A lone tryptophan marks the site on this target, a UBC core domain-containing protein from Dikarya. It lies in a loop just beyond a short helix, with a second helix and a proline-rich loop nearby. Every structure and outcome described here was computed, and none has been tested at the bench.

Target sequence: MALSLVLGTLRIECGDNYPDVPPVISFVSKVNLSFVGPNGKVDPMKLPVLANWIPASTLETILVHMRREMAGAHNRKLPQPPEGSVY

Starting antibody Fv: VH: QVQLVQSGAEVKKPGSSVKVSCKASGGTLSKGPSSWVRQAPGQGLEWMGGINPVYGAANYAQKFQGRVTITADESTSTAYMELSSLRSEDTAVYYCARSGRRDDDESIIWGQGTMVTVSS VL: DIQMTQSPSTLSASVGDRVTITCRASRDIVSGVAWYQQKPGKAPKLLIYLNDLLMSGVPSRFSGSGSGTEFTLTISSLQPDDFATYYCQQLDKNFQLTFGGGTKVEIK

The two are predicted to dock like this:
């Protein structure tokens, strides 16, 4: 049974095989980030915690590492969509 | 607690192939990533390849591309690594490793290792 | 292809010493590294994942840090049980999950 979570500006979908496999993560608020596609979906191959997922990883691990990646120099410089815009 | 039990030691001639098995026993495997890693006597660890569900297919180290094939048989809970065109420098202990489940004692579960000796 | 170079290759230290092991990538990586401990005749044991995530059951004297091309494993106060060889591993799926050459820690 799939489990779906919405965390503020994020939607986190924990499928039947979670935590053996990573969740599917999407942004609700429009963002311009190196690891987020044009439909708001996080590309697991571009976020190291997802690309190298192990079952010992947690949702907290994802959020900590995502926040760290958002704060990186290459993402800080990107222009962001208008506040309040959504997909 | 799941254990990974590998096939026994092998002595091979140069130019032949070896296929090492890695069978899960005593529990259910996670559906997380798995790897094959080797270690020549007195040397360091060398990643050969693995399967990561995020990527969907086997990935191989560039050094072994074309010589290594990694497969799995879900019906028997057994993974295989086949290395072809063997040379003396392929003499090593070969390990399988797989992500443990969240509740397992170990985050990565390792097989006991399989010694493969390549000699004339 | 990204190469991971560990230093030092061998390290001798006394119980209680602060030990630092360095792993350097041949070019900038955006991925993390994992750190493993291996004792003679045994399979490796994962200590740290994604640079600084300490695995359950690993003593808190172990820590990891780094980004870009340089990554470190630190043992704040070396204990007799820490005699082992330590390996870093690149976690960059796009290229390879390459190990460093290893660092053997010998206790004086």
């Amino acid at each position: 049974m799939a489990l779906s979570l919405v965390l503020g500006t994020l939607r986190i979908e924990c499928g039947d095989n979670y935590p053996d496999v990573p969740p599917v993560i999407s942004f609700v608020s429009k963002v311009n980030l190196s690891f987020v596609g044009p439909n708001g979906k996080v590309d697991p191959m571009k976020l190291p915690v997802l690309a190298n997922w192990i079952p010992a990883s947690t949702l907290e691990t994802i959020l900590v590492h995502m926040r760290r990646e958002m704060a990186g120099a290459h993402n800080r410089k990107l222009p962001q969509p208008p506040e309040g815009s959504v997909y | 607690q799941v254990q990974l039990v590998q096939s026994g030691a092998e002595v091979k001639k140069p130019g032949s192939s070896v296929k090492v098995s890695c069978k899960a026993s005593g529990g259910t495997l996670s559906k997380g990533p798995s790897s094959w890693v080797r270690q020549a006597p007195g040397q360091g660890l060398e990643w050969m390849g693995g399967i990561n569900p995020v990527y969907g297919a086997a990935n191989y180290a560039q050094k072994f591309q074309g010589r290594v094939t990694i497969t799995a048989d879900e019906s028997t809970s057994t993974a295989y690594m086949e290395l072809s065109s063997l040379r003396s420098e392929d003499t090593a202990v070969y390990y399988c490793a797989r992500s443990g489940r969240r509740d397992d004692d170990e985050s990565i579960i390792w097989g006991q290792g399989t010694m493969v000796t390549v000699s004339s | 292809d990204i190469q991971m170079t560990q230093s030092p290759s061998t390290l001798s230290a006394s119980v209680g010493d602060r030990v630092t092991i360095t792993c350097r990538a041949s070019r900038d990586i955006v991925s993390g590294v994992a750190w493993y401990q291996q004792k003679p005749g045994k399979a490796p044991k994962l200590l740290i994942y994604l640079n600084d995530l300490l695995m359950s059951g690993v003593p808190s004297r172990f820590s990891g840090s780094g980004s870009g091309t340089e990554f470190t494993l630190t043992i704040s106060s070396l204990q007799p049980d820490d005699f082992a060889t330590y390996y870093c591993q690149q976690l960059d799926k796009n290229f390879q999950l390459t190990f460093g050459g290893g660092t053997k820690v010998e206790i004086k």

Residues were numbered sequentially along each chain, not by an antibody scheme. HC and LC mark the binder's heavy and light chains, and unmarked residues belong to the target. At the start, the HC reached from Asp20 to the loop around Trp53, while the LC met Asn52 and the helix bearing His65 and Arg68. Each mutant was built on the working design, the best so far, and compared with it.

The first mutant combined HC tyrosine 55 to leucine, in CDR-H2, with HC glycine 100 to tyrosine, in CDR-H3, and was predicted to diminish binding sharply. HC Tyr55 had rested on Met45 and Ala51, while HC Gly100 had only grazed Pro55. The mutant could not be placed reliably, so the lost ring and the added bulk both remained suspects.

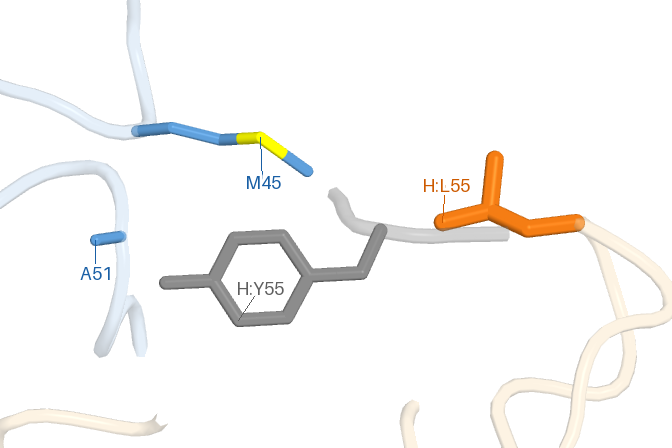
HC tyrosine 55 to leucine, overlaid on the earlier pose near Met45 and Ala51, with the old side chain gray, the new one orange and target residues blue. Dashes in these pictures mark polar contacts in a single prediction; the description keeps to bonds found in a majority of the models.

Pairing HC glycine 100 to tyrosine with LC tyrosine 49 to phenylalanine also caused a steep fall in predicted binding. LC Tyr49, a framework residue, had lain against Asn52 and Ile54 and hydrogen-bonded to the Asn52 backbone. Again no dependable pose emerged, casting suspicion on the shared HC Tyr100.

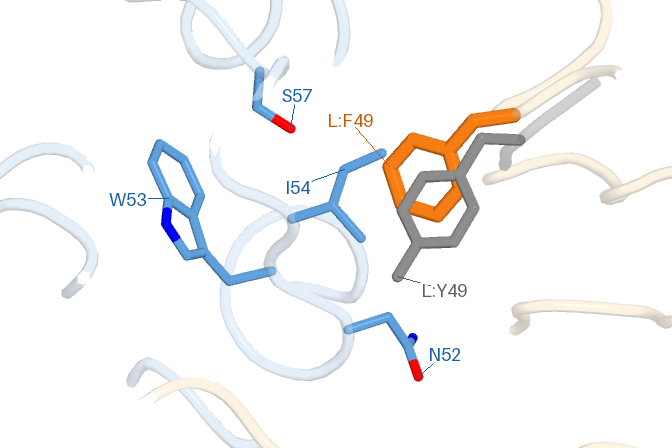
LC tyrosine 49 to phenylalanine, with Asn52, Trp53, Ile54 and Ser57.

LC lysine 93 to glutamate, in CDR-L3, was predicted to diminish binding. The lysine had merely brushed Met45, and the mutant's pose was uncertain. Reversing the charge may have been unfavorable, but the contacts did not show why.

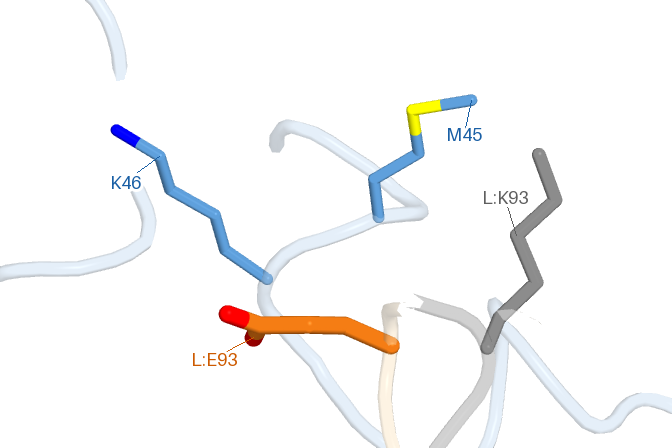
LC lysine 93 to glutamate, overlaid on the earlier pose near Met45 and Lys46.

Predicted binding also fell with HC isoleucine 108 to tyrosine, in CDR-H3. The isoleucine had sat at the fringe of Ile54. Without a trustworthy pose, crowding by the larger ring was only a conjecture.

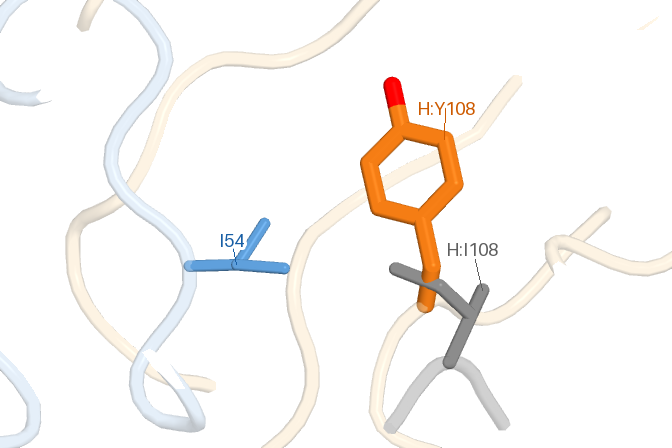
HC isoleucine 108 to tyrosine, beside Ile54.

HC lysine 31 to proline, in CDR-H1, was predicted to diminish binding. The lysine had hydrogen-bonded to Asn17 and, through its backbone, to Asp20. Proline lacks both a polar tip and a backbone NH, a plausible handicap here, although the new pose was unresolved.

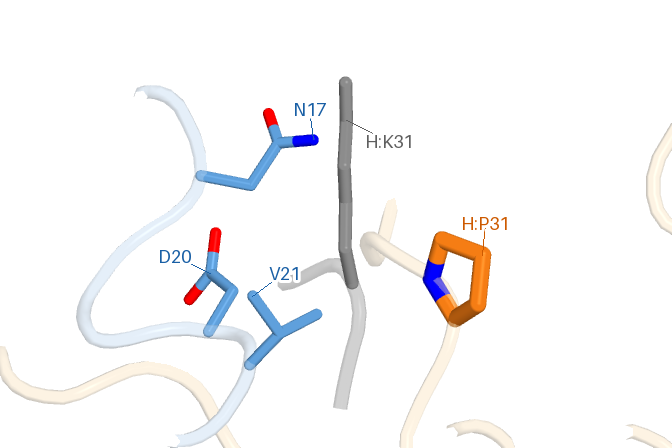
HC lysine 31 to proline, with Asn17, Asp20 and Val21.

HC lysine 31 to arginine, together with LC glycine 32 to phenylalanine in CDR-L1, left predicted binding about the same. The arginine still touched Asn17 but lacked the lysine's hydrogen bonds, while the phenylalanine made new contact with Pro48 and His65. Loss and gain may have cancelled, and neither replacement was kept.

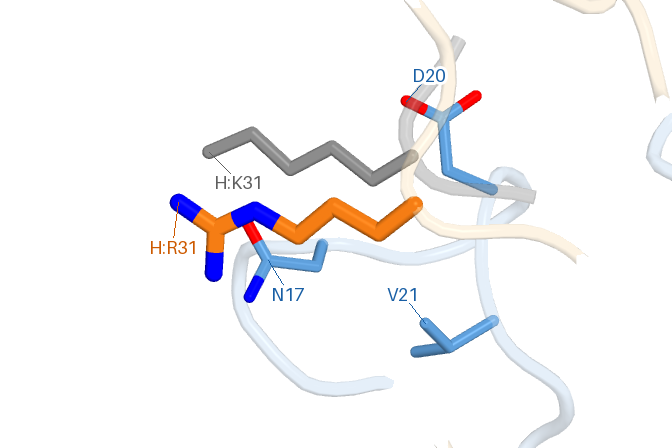
HC lysine 31 to arginine, with Asn17, Asp20 and Val21.

Little changed in predicted binding when HC serine 30 to glutamate, in CDR-H1, accompanied LC tyrosine 49 to phenylalanine. The glutamate leaned on Asp20, which the serine had scarcely reached. The phenylalanine lost the hydrogen bond but still covered Asn52 and Ile54. The hydroxyl thus seemed dispensable, further implicating HC Tyr100 in the earlier losses. The working design stayed unchanged.

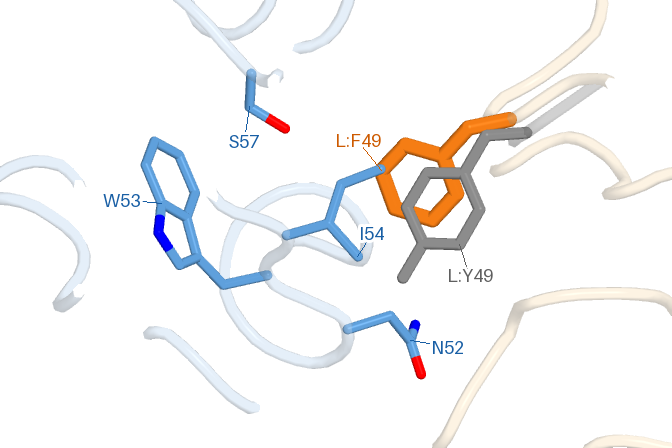
LC tyrosine 49 to phenylalanine, with Asn52, Trp53, Ile54 and Ser57.

HC serine 30 to asparagine was predicted to diminish binding. The serine's faint contacts with Asp20 and Pro55 vanished, while LC Met55 and LC Phe95 reached Ile54 and Met45, respectively. These small changes offered no clear explanation.

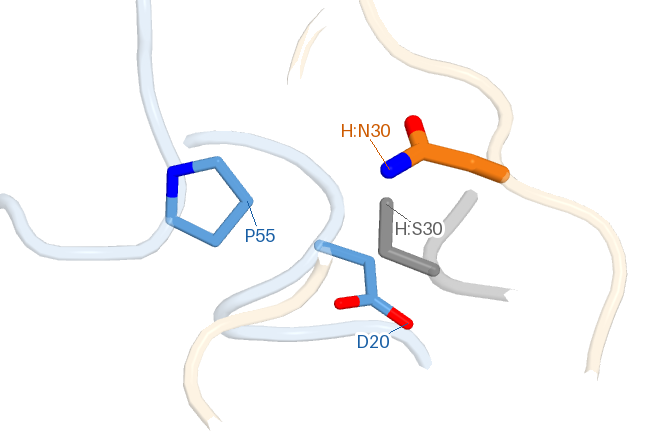
HC serine 30 to asparagine, near Asp20 and Pro55.

A mutant carrying HC lysine 31 to arginine and HC serine 99 to arginine was predicted to diminish binding severely. HC Ser99, in CDR-H3, had nestled against Pro55, and no convincing pose survived. Since HC Arg31 had been tolerated in another pairing, the likelier cause was a long, charged side chain pressed against a largely nonpolar loop.

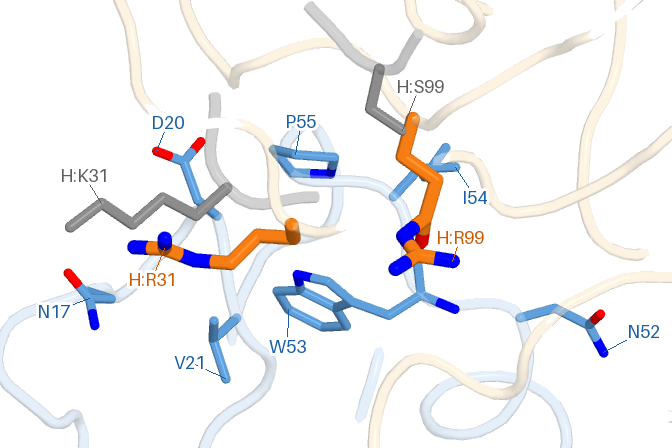
HC serine 99 to arginine and HC lysine 31 to arginine, with Asn17, Asp20, Trp53, Ile54 and Pro55.

LC leucine 53 to tyrosine, in CDR-L2, brought a large drop in predicted binding. The leucine had only skimmed Thr61, and the mutant found no reliable placement. Perhaps the ring had no room beside that helix.

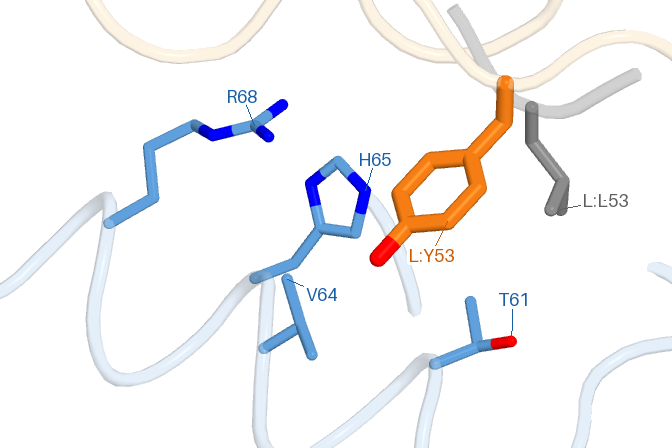
LC leucine 53 to tyrosine, with Thr61, Val64, His65 and Arg68.

On its own, HC glycine 100 to methionine was predicted to diminish binding. Where the glycine had grazed Pro55, the methionine formed a backbone-to-backbone hydrogen bond with Ala56. However, HC Arg102 left Tyr18 and Pro19 for Ala56 and Thr58, suggesting that replacing the glycine had reshaped CDR-H3 unfavorably.

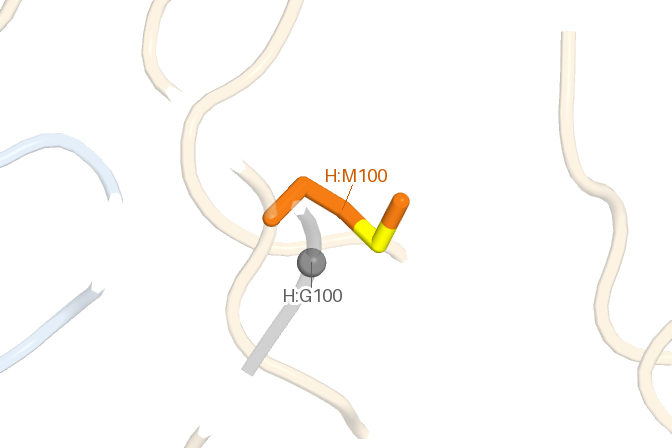
HC glycine 100 to methionine, with no target residue close enough to be drawn.

HC serine 99 to proline was predicted to boost binding. Contact at this position moved from Pro55 to Ile54, and HC Pro33 gained contact with Asn52, though HC Val54 left Pro22 and Pro44. The compact, nonpolar ring probably suited Ile54 and may have stiffened CDR-H3. This mutant became the working design.

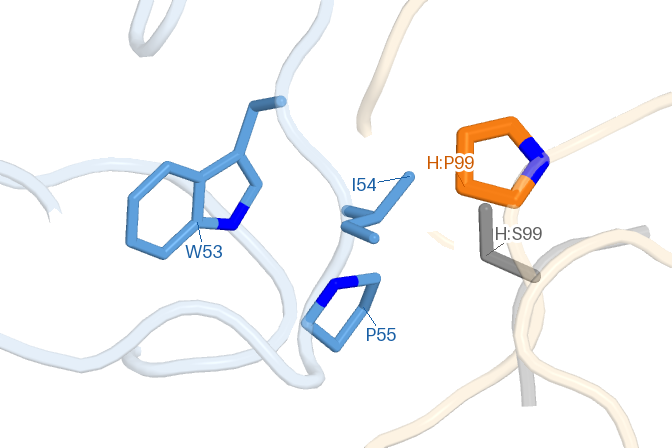
HC serine 99 to proline, against Trp53, Ile54 and Pro55.

Combining HC lysine 31 to asparagine with HC proline 99 to isoleucine was predicted to diminish binding greatly. The lysine had by then lain on Val21 and the proline on Ile54, but the mutant's pose was indeterminate. Either replacement could have been responsible, though the result hinted that nonpolar character alone was insufficient at HC 99.

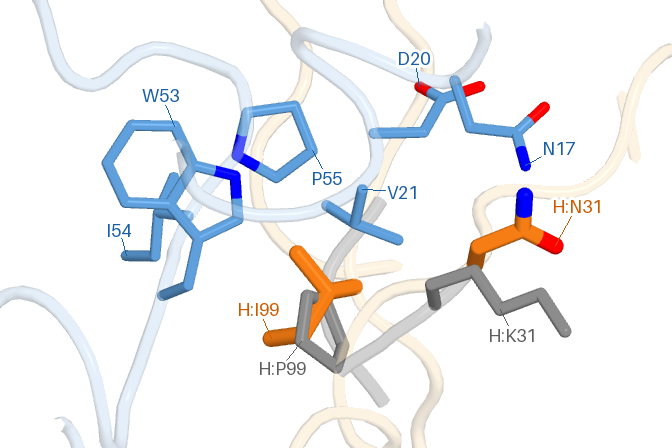
HC proline 99 to isoleucine and HC lysine 31 to asparagine, with Asp20, Val21, Ile54 and Pro55.

LC tyrosine 49 to tryptophan had no appreciable effect on predicted binding. The indole kept contact with Ile54 and exchanged the hydrogen bond to Asn52 for packing against it. Various aromatic rings apparently served here, and the tyrosine was retained.

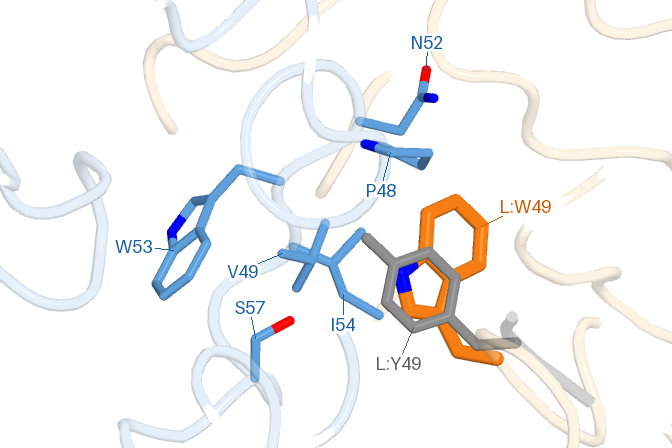
LC tyrosine 49 to tryptophan, with Pro48, Val49, Asn52 and Ile54.

Predicted binding rose with LC aspartate 92 to glycine, in CDR-L3. The aspartate had made no lasting contact, whereas the glycine backbone hydrogen-bonded to Asn52, taking over from LC Leu91. Next door, LC Lys93 reached Pro48 and formed a salt bridge with Glu69. Glycine's flexibility, or the removal of a negative charge, may have let the loop settle closer. The replacement joined HC Pro99 in the working design.

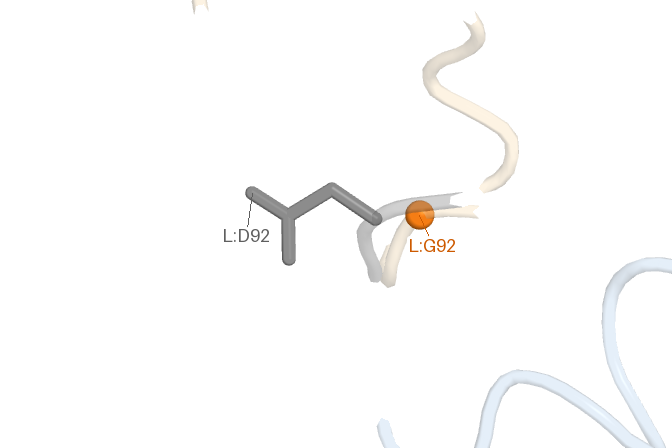
LC aspartate 92 to glycine, with no target residue close enough to be drawn.

HC glycine 100 to proline, made with LC valine 30 to alanine in CDR-L1, was predicted to diminish binding. The proline gained contact with Ile54 and a backbone hydrogen bond with Ala56, but the alanine lost the valine's hold on Arg68 and Glu69. The pose shifted, and HC Arg102 again left Pro19. The two effects could not be separated.

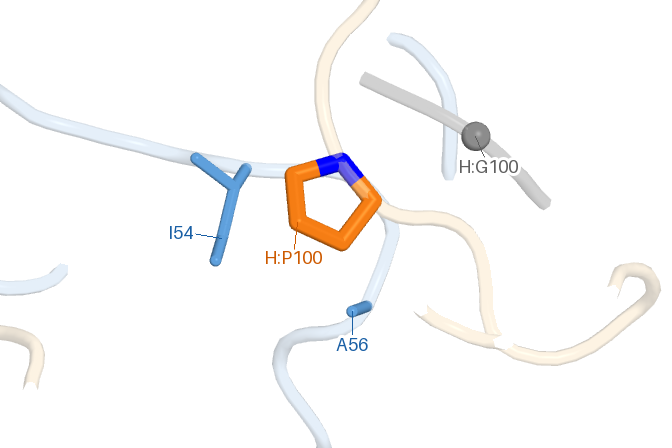
HC glycine 100 to proline near Ile54 and Ala56, with the old binder overlaid on the new pose.

HC valine 54 to isoleucine, in CDR-H2, together with LC glycine 32 to asparagine, was predicted to boost binding. Neither old residue had been in steady contact with the target. The longer isoleucine reached nonpolar Val21 and Pro22, while the asparagine lay on Pro48 and hydrogen-bonded to Glu69. LC Ser31 gained a hydrogen bond to Arg68, and LC Lys93 lost its salt bridge. Either replacement could have supplied the gain, and both were kept.

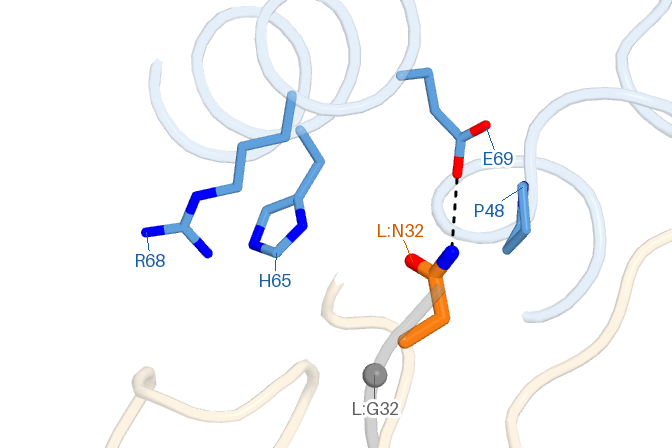
LC glycine 32 to asparagine, with Pro48, His65, Arg68 and Glu69.

That mutant was the best overall, carrying HC Ile54, HC Pro99, LC Asn32 and LC Gly92. Its interface was modelled with confidence, and it was predicted to bind far better than the starting antibody.

Final sequence: VH: QVQLVQSGAEVKKPGSSVKVSCKASGGTLSKGPSSWVRQAPGQGLEWMGGINPIYGAANYAQKFQGRVTITADESTSTAYMELSSLRSEDTAVYYCARPGRRDDDESIIWGQGTMVTVSS VL: DIQMTQSPSTLSASVGDRVTITCRASRDIVSNVAWYQQKPGKAPKLLIYLNDLLMSGVPSRFSGSGSGTEFTLTISSLQPDDFATYYCQQLGKNFQLTFGGGTKVEIK

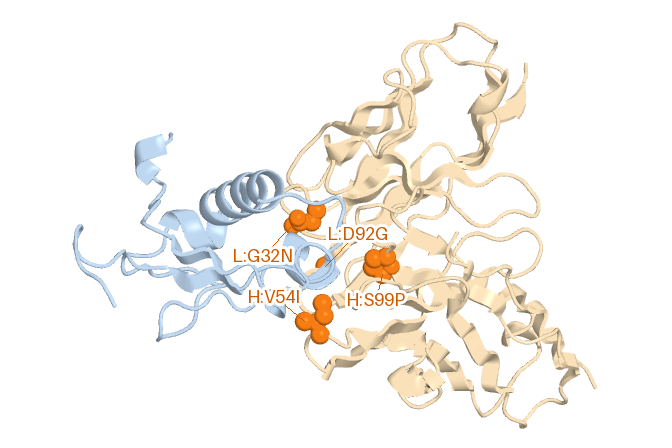
The final complex, with the target pale blue, the binder pale orange and side chains that differ from the start as orange spheres.

The predictions favored close, modestly sized contacts around Asn52 and Ile54. Proline at HC 99 and an aromatic ring at LC 49 covered Ile54, while glycine at LC 92 offered its backbone to Asn52. On one flank, nonpolar HC Ile54 met Val21 and Pro22, HC Tyr55 rested on Pro44, and positively charged HC Arg101 paired with Asp20. On the other, LC Val30 and LC Leu50 supplied packing along the helix, with polar partners for its charges: LC Ser31 and LC Asp52 for Arg68, and LC Asn32 for Glu69.

The predictions disfavored tyrosine at the marginal positions HC 108 and LC 53, glutamate at LC 93, asparagine at HC 30 and proline at HC 31. They also argued for keeping glycine at HC 100 and avoiding larger residues at HC 99, although much of that evidence came from paired replacements.